Fitting a minibinder to a mixed hydrophobic and charged surface

How should a binder cover a surface where oily side chains lie beside charged ones? Burying hydrocarbon is generally favourable, but burying a charge strips away its water and calls for a polar partner. A largely helical site on the target, a nucleotide modification associated domain-containing protein from Bacillota, sets both tasks for a 78-residue minibinder. Every structure and binding effect described here is predicted by computation, not measured.

Target sequence: MKGEQVKGAGIVSESIVTFEDAVDWALSVMRDVMIRKQRDYGSGNISAFGEFGVLVRASDKVHRLKNLLEKAEKGQVPQNEPLFDSWLDLANYGLIGMLLQSGLWGLPMEEELSCETGS

Starting binder: SLEEYKRTFEEILESGDKEALGRFLFNVQQANQEEFEELLRALYDEYADEYGLYFDELDSENLLDFLYQFIPEYYARQ

Each mutant is made from the best design so far, initially the starting binder, and compared with it. Target residues are always identified as such; all others belong to the binder.

1. Problem: Is Phe26→Val, in helix 2, a substitution I would regret ordering? Solution: Probably; predicted binding gets worse. Phenylalanine lies against the target's Phe52, Leu55 and Val56, whereas the shorter valine no longer reaches the target's Phe52. Nearby contacts shift too, but the lost aromatic pairing is a likely cause. Phe26 stays.

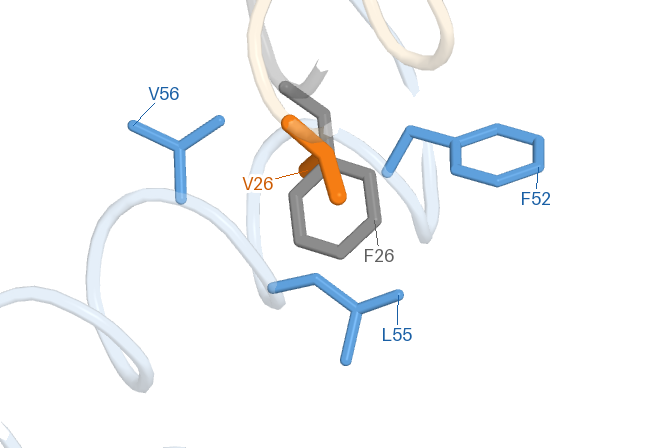
Phe26→Val beside target Phe52, Leu55 and Val56, with the old side chain gray, the new one orange and target residues blue. Here and below, any dashes link polar atoms that lie close in one sampled model; the description keeps to bonds found in a majority of the models.

2. Problem: If built, would a mutant with Phe36→Ile in helix 3 and Ser60→Asn and Ile71→Tyr in helix 4 beat the best design so far? Solution: Probably not; it is predicted to fall far short. Asn60 preserves the hydrogen bond to the target's Asp60, but position 36 loses the target's Val56 and position 71 loses its Phe49. Poorer hydrophobic coverage may outweigh new hydrogen bonds elsewhere, although no substitution can be blamed individually. None is kept.

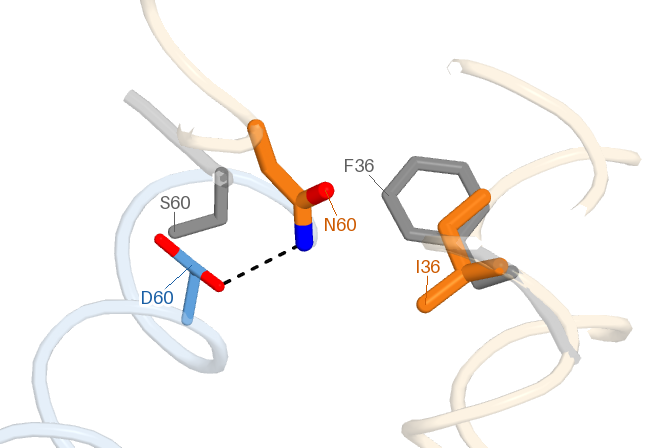
Ser60→Asn and Phe36→Ile with target Asp60, the old binder laid onto the new pose.

3. Problem: Does Gln69→Asn, in helix 4, favour or disfavour binding? Solution: It is predicted to do neither. Glutamine only grazes the target's Asn45, while asparagine forms a hydrogen bond with it. That bond may merely replace similar bonds to water, leaving little net benefit. Gln69 stays.

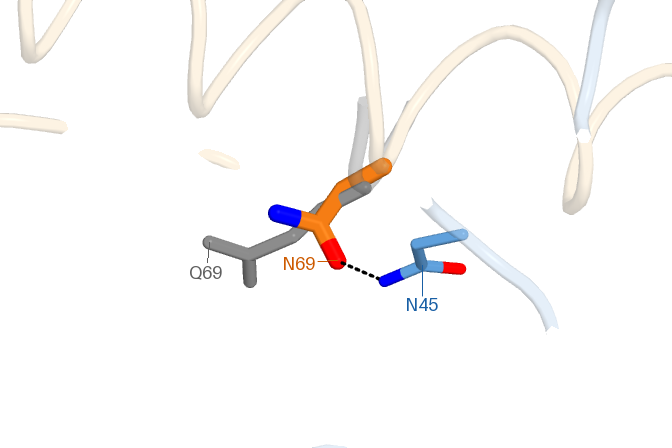
Gln69→Asn beside target Asn45.

4. Problem: Would Gln29→Tyr in helix 2, with Ser60→Ile and Leu64→Phe in helix 4, be a gain or a loss for binding? Solution: A large predicted loss. Tyr29 spreads across the target's Val56, Ser59 and Asp60, and its hydrogen bond moves from the target backbone at Val56 to that at Asp60. Ile60 cannot reproduce serine's bond to the target's Asp60, and Phe64 leaves that residue for the target's Val56. Glu61 also replaces Asp65 as salt-bridge partner of the target's Arg57. The added bulk may collectively disturb this polar region, and the set is dropped.

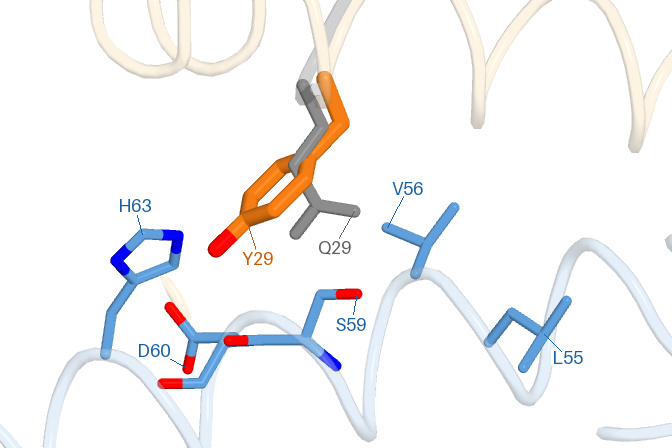
Gln29→Tyr with target Leu55, Val56, Ser59, Asp60 and His63.

5. Problem: Would I regret ordering Gln30→Arg, in helix 2? Solution: Probably; binding is expected to weaken. Glutamine hydrogen-bonds to the target's Ser59, while arginine finds no lasting partner, and Tyr68 also loses touch with the target's Ile46. A long, charged side chain seems to offer nothing in return here. Gln30 stays.

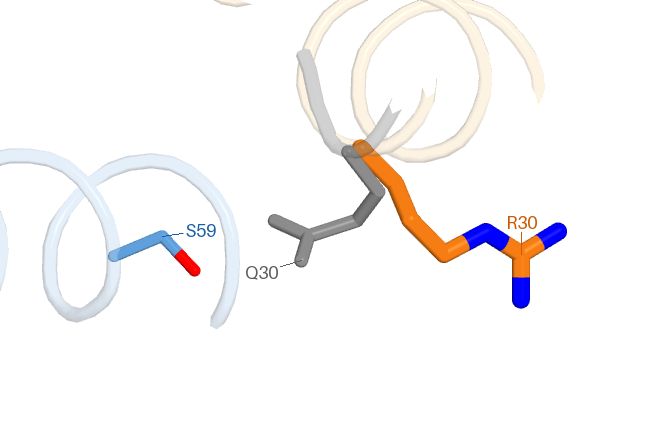
Gln30→Arg beside target Ser59.

6. Problem: Assuming the helix 2 mutant Arg23→Gly were built, would it beat the best design so far? Solution: Probably not; they are predicted to be about even. Arginine rests against the target's Phe52, which glycine hardly reaches. Meanwhile Lys18 meets the target's Phe49, and Glu19 meets the target's Gly50 and bonds to its backbone at Glu51. These contacts may compensate, or the arginine may contribute little. Arg23 stays.

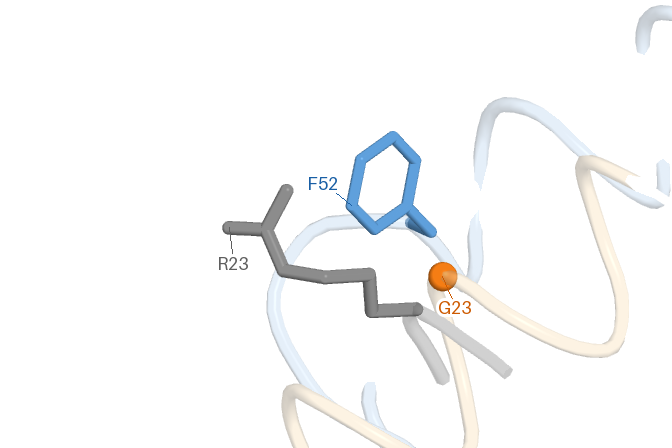
Arg23→Gly beside target Phe52.

7. Problem: Do Glu61→Trp, Tyr68→Val and Ile71→Tyr, all in helix 4, together favour or disfavour binding? Solution: They strongly disfavour it in the prediction. Trp61 exchanges a salt bridge with the target's Lys61 for contact with the target's Arg57 and Tyr93. Tyr68 spans the target's Ile46, Phe49, Gly53 and Arg57 and bonds to that glycine's backbone; valine reaches only the target's Asn45, Ala48 and Phe49. Position 71 still meets the target's Phe49. Losing the salt bridge and the ring at 68 could both matter, but their effects cannot be separated. Nothing is carried forward.

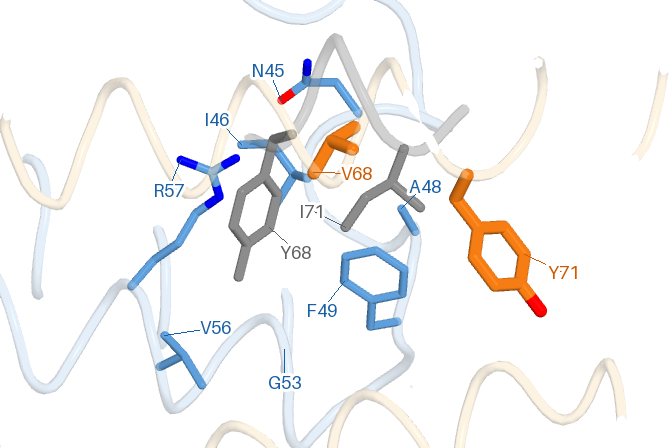
Tyr68→Val and Ile71→Tyr among target residues including Asn45, Ala48, Phe49, Gly53 and Arg57.

8. Problem: Would combining Gln29→Met, Ser60→Gly and Leu64→Ser be a gain or a loss? Solution: A large loss in computed binding. Methionine contacts the target's Val56, Ser59 and Asp60 but gives up glutamine's bond to the target backbone. Gly60 forfeits the hydrogen bond to the target's Asp60. Ser64 bonds to the target's Asp60 and, through its own backbone, to the target's Arg57, yet lacks leucine's hydrophobic bulk. Thinner packing and a more flexible helix are plausible joint causes. The set is dropped.

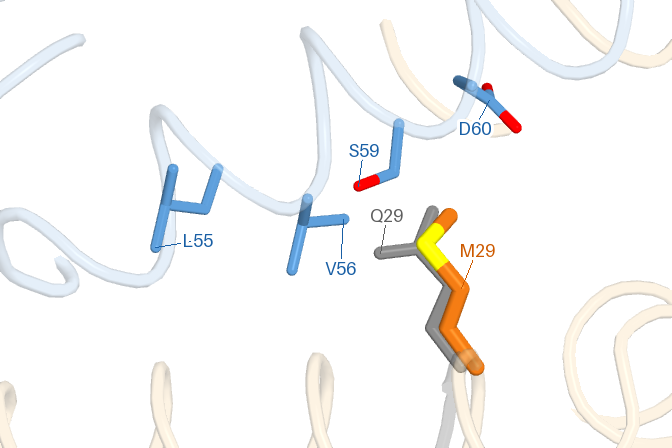
Gln29→Met with target Leu55, Val56, Ser59 and Asp60.

9. Problem: Would I regret ordering Gly22→Ala and Gln30→Met in helix 2 together with Tyr68→Phe in helix 4? Solution: No, predicted binding improves. Alanine's methyl group settles against the target's Phe49 and Phe52, which glycine only skims. Met30 gives up the hydrogen bond to the target's Ser59. Phe68 loses the target's Ile46 and the bond to its Gly53, but lies against the target's Phe49, Val56 and Arg57 and uses its own backbone to bond to the target's Asn45. A closer hydrophobic fit seems likely, though this mutant alone cannot assign credit. All three substitutions enter the best design so far.

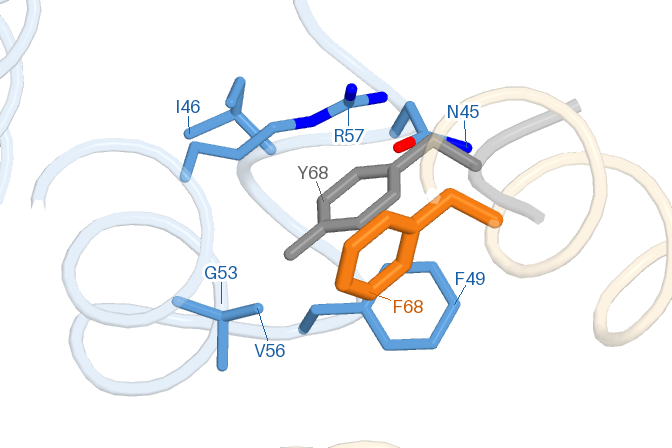
Tyr68→Phe with target Asn45, Ile46, Phe49, Gly53, Val56 and Arg57.

10. Problem: If built, would a mutant with Phe36→Ile and Glu37→Lys in helix 3, plus Phe68→Tyr, beat the best design so far? Solution: Probably not; its modelled binding is far weaker. Isoleucine again fails to reach the target's Val56. Glu37 only brushes the target's His63, and lysine makes no steady contact. Tyr68 recovers its bond to the target's Gly53 but loses the target's Asn45 and Val56. Uncovering that valine from two directions may contribute. None is kept.

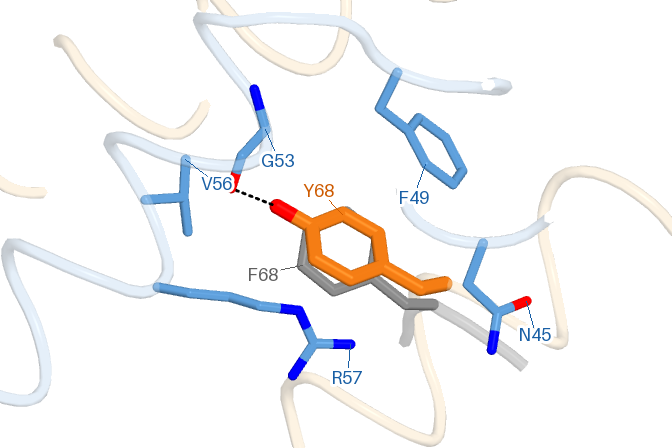
Phe68→Tyr with target Asn45, Phe49, Gly53, Val56 and Arg57.

11. Problem: Does Leu64→Asn favour or disfavour binding? Solution: It disfavours binding, as modelled. Leucine touches the target's Val56 and Asp60, and asparagine keeps only the latter. The two side chains are similar in size, which suggests that this position needs nonpolar surface to set against the valine. Leu64 stays.

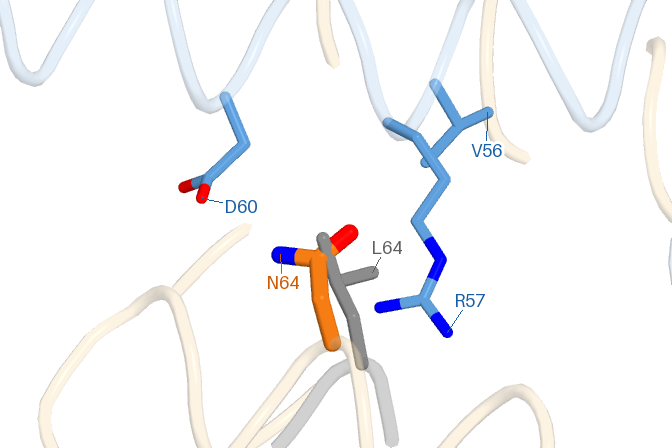
Leu64→Asn with target Val56, Arg57 and Asp60.

12. Problem: Would Lys18→Arg, in helix 2, be a gain or a loss for binding? Solution: Neither, by prediction. Both side chains lie along the target's Ala48 and Phe49. Each offers a hydrocarbon stem with a positive tip, which probably makes them interchangeable here. Lys18 stays.

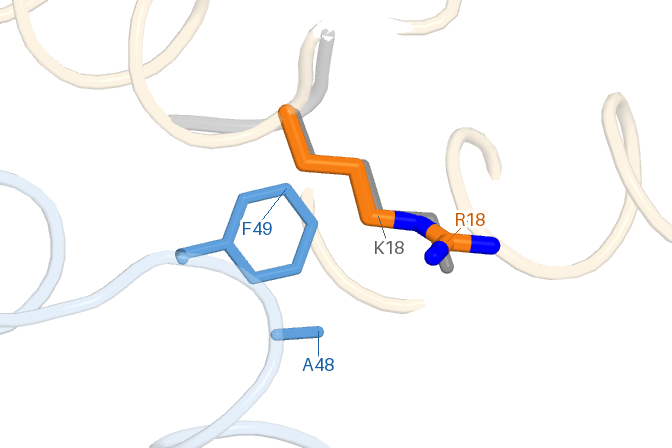
Lys18→Arg beside target Ala48 and Phe49.

13. Problem: Is Phe68→Tyr on its own something I would regret ordering? Solution: Probably; computed binding gets worse. Tyrosine retains the target's Phe49 and Arg57 and bonds to the target backbone at Gly53, but gives up contact with the target's Val56 and the bond to its Asn45. Accommodating the hydroxyl apparently seats the ring less well. This isolated reversal supports a role for Phe68 in the predicted gain of mutant 9, and phenylalanine stays.

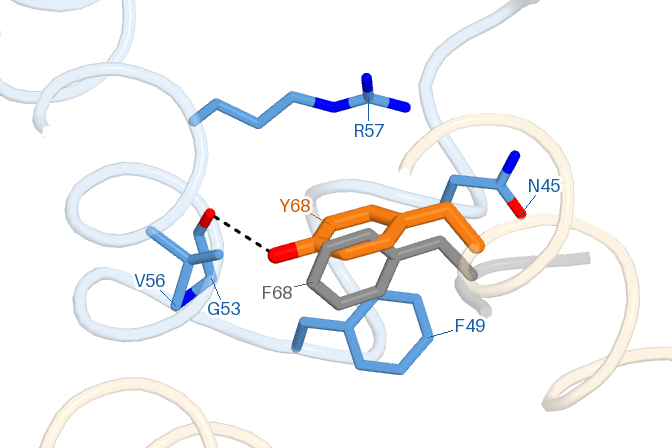
Phe68→Tyr amid target Asn45, Phe49, Gly53, Val56 and Arg57.

14. Problem: Assuming Glu61→Gln were built, would it beat the best design so far? Solution: Probably not; expected binding is about the same. Glutamate forms a salt bridge with the target's Lys61 but also sits near its negatively charged Asp89. Glutamine hydrogen-bonds to the same lysine without that repulsion, so the lost attraction and the relief may cancel. Glu61 stays.

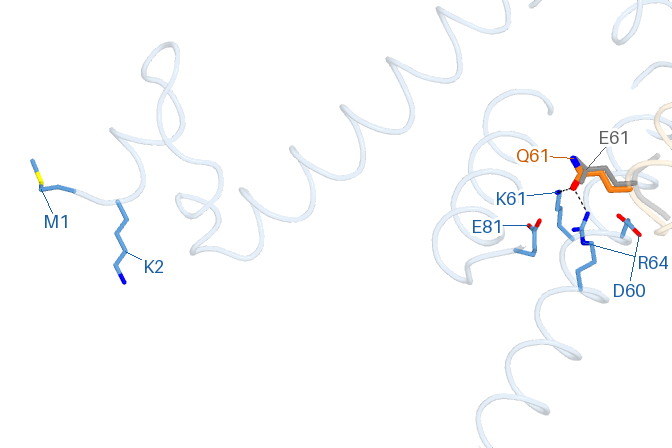
Glu61→Gln among target residues including Asp60, Lys61, Arg64 and Glu81.

15. Problem: Do Leu25→Phe and Met30→Arg in helix 2, with Phe68→Asn, favour or disfavour binding? Solution: They are predicted to disfavour it greatly. Position 25 only skirts the target's Val56 either way, and Arg30 loses methionine's faint contact with the target's Ser59. Asn68 scarcely reaches the target's Asn45, Phe49 and Arg57. Phe26 also parts from the target's Val56, and Pro72 from its Phe49. Removing the ring may loosen the whole hydrophobic cluster, although arginine at 30 is also unfavourable in mutant 5. The set is dropped.

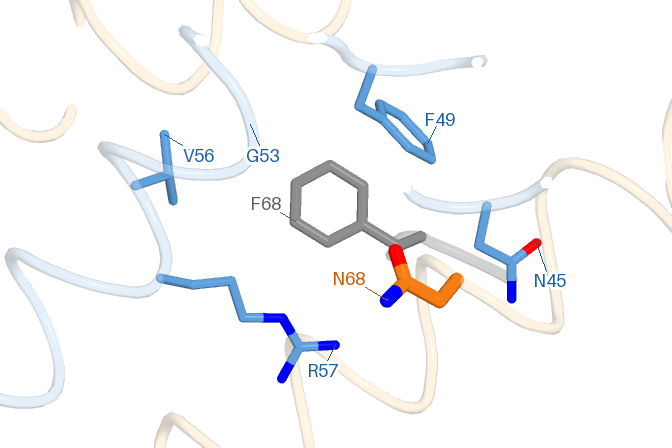
Phe68→Asn with target Asn45, Phe49, Gly53, Val56 and Arg57.

16. Problem: Would Gln33→Arg, in helix 3, be a gain or a loss for binding? Solution: A predicted gain. Arginine keeps glutamine's contact with the target's His63 and adds a salt bridge to the target's Asp60. Gln29 gains a bond to that aspartate's backbone while easing off the target's Val56. Unlike arginine at 30, this one finds an opposite charge, which probably explains the benefit. Arg33 joins the best design so far.

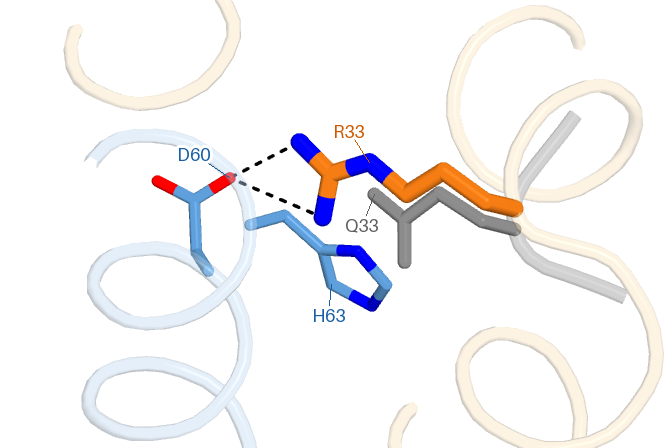
Gln33→Arg beside target Asp60 and His63.

17. Problem: With Arg33 in place, would I regret ordering Phe68→Tyr? Solution: Probably; predicted binding again declines. As before, tyrosine bonds to the target's Gly53 at the expense of the target's Asn45 and Val56. Lys18 and Glu19 also slip off the target's Phe49. The preference for phenylalanine thus appears to hold in both backgrounds, and Phe68 stays.

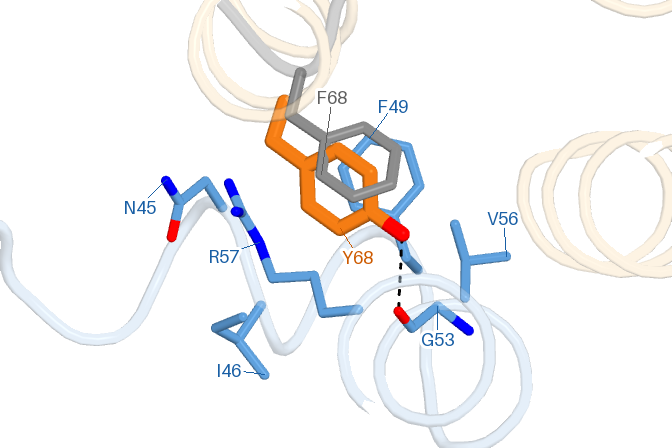
Phe68→Tyr with target Asn45, Ile46, Phe49, Gly53, Val56 and Arg57.

18. Problem: If built, would the helix 2 mutant Glu19→Gln beat the best design so far? Solution: Probably not; the prediction puts them roughly level. Either side chain leans on the target's Phe49, a contact that presumably depends more on their shared shape than on charge. Glu19 stays.

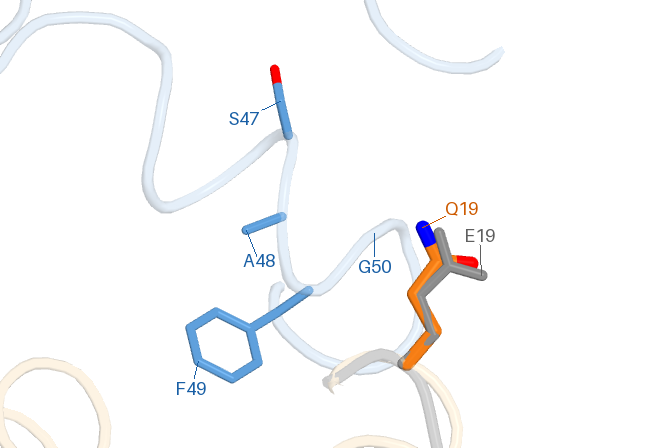
Glu19→Gln with target Ser47, Ala48, Phe49 and Gly50.

19. Problem: Does Pro72→Gly, in helix 4, favour or disfavour binding? Solution: It is computed to disfavour it. Proline's ring meets the target's Phe49, whereas glycine makes no lasting contact. Glu19 also leaves that phenylalanine, and Gln29 regains the target's Val56 but loses its Ser59 and the bond to its Asp60. Both lost surface and added backbone freedom could contribute. Pro72 stays.

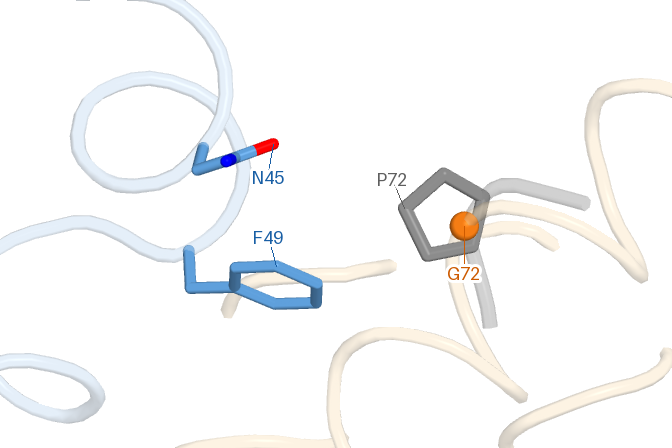
Pro72→Gly beside target Asn45 and Phe49.

The best design overall is mutant 16, which carries Gly22→Ala, Gln30→Met, Gln33→Arg and Tyr68→Phe. It is predicted to bind better than the starting binder, and its interface is modelled with confidence.

Final sequence: SLEEYKRTFEEILESGDKEALARFLFNVQMANREEFEELLRALYDEYADEYGLYFDELDSENLLDFLFQFIPEYYARQ

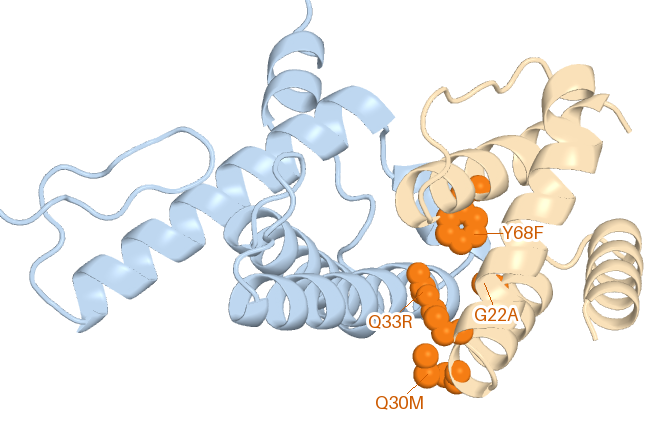
The whole final complex, with the target pale blue, the binder pale orange and side chains that differ from the start as orange spheres.

For this target, the predictions favour close nonpolar coverage of its Phe49, Phe52, Leu55 and Val56. Single substitutions support phenylalanine at binder positions 26 and 68, leucine at 64 and proline at 72. Ala22, Phe36 and Ile71 fit the same picture, though they are tested only in combinations.

Beside that patch, the predictions favour polar groups with partners in reach, most clearly Arg33 opposite the target's Asp60. The final model also retains hydrogen bonds from Gln29 and Ser60 and a salt bridge from Asp65 to the target's Arg57, whose separate contributions are untested. Binder positions 18, 19, 23, 61 and 69 tolerate the single substitutions tried, with no clear predicted gain.

The predictions argue against shrinking the central hydrophobic side chains or making them polar, placing arginine at 30, and adding a hydroxyl to the ring at 68, even though it forms a hydrogen bond.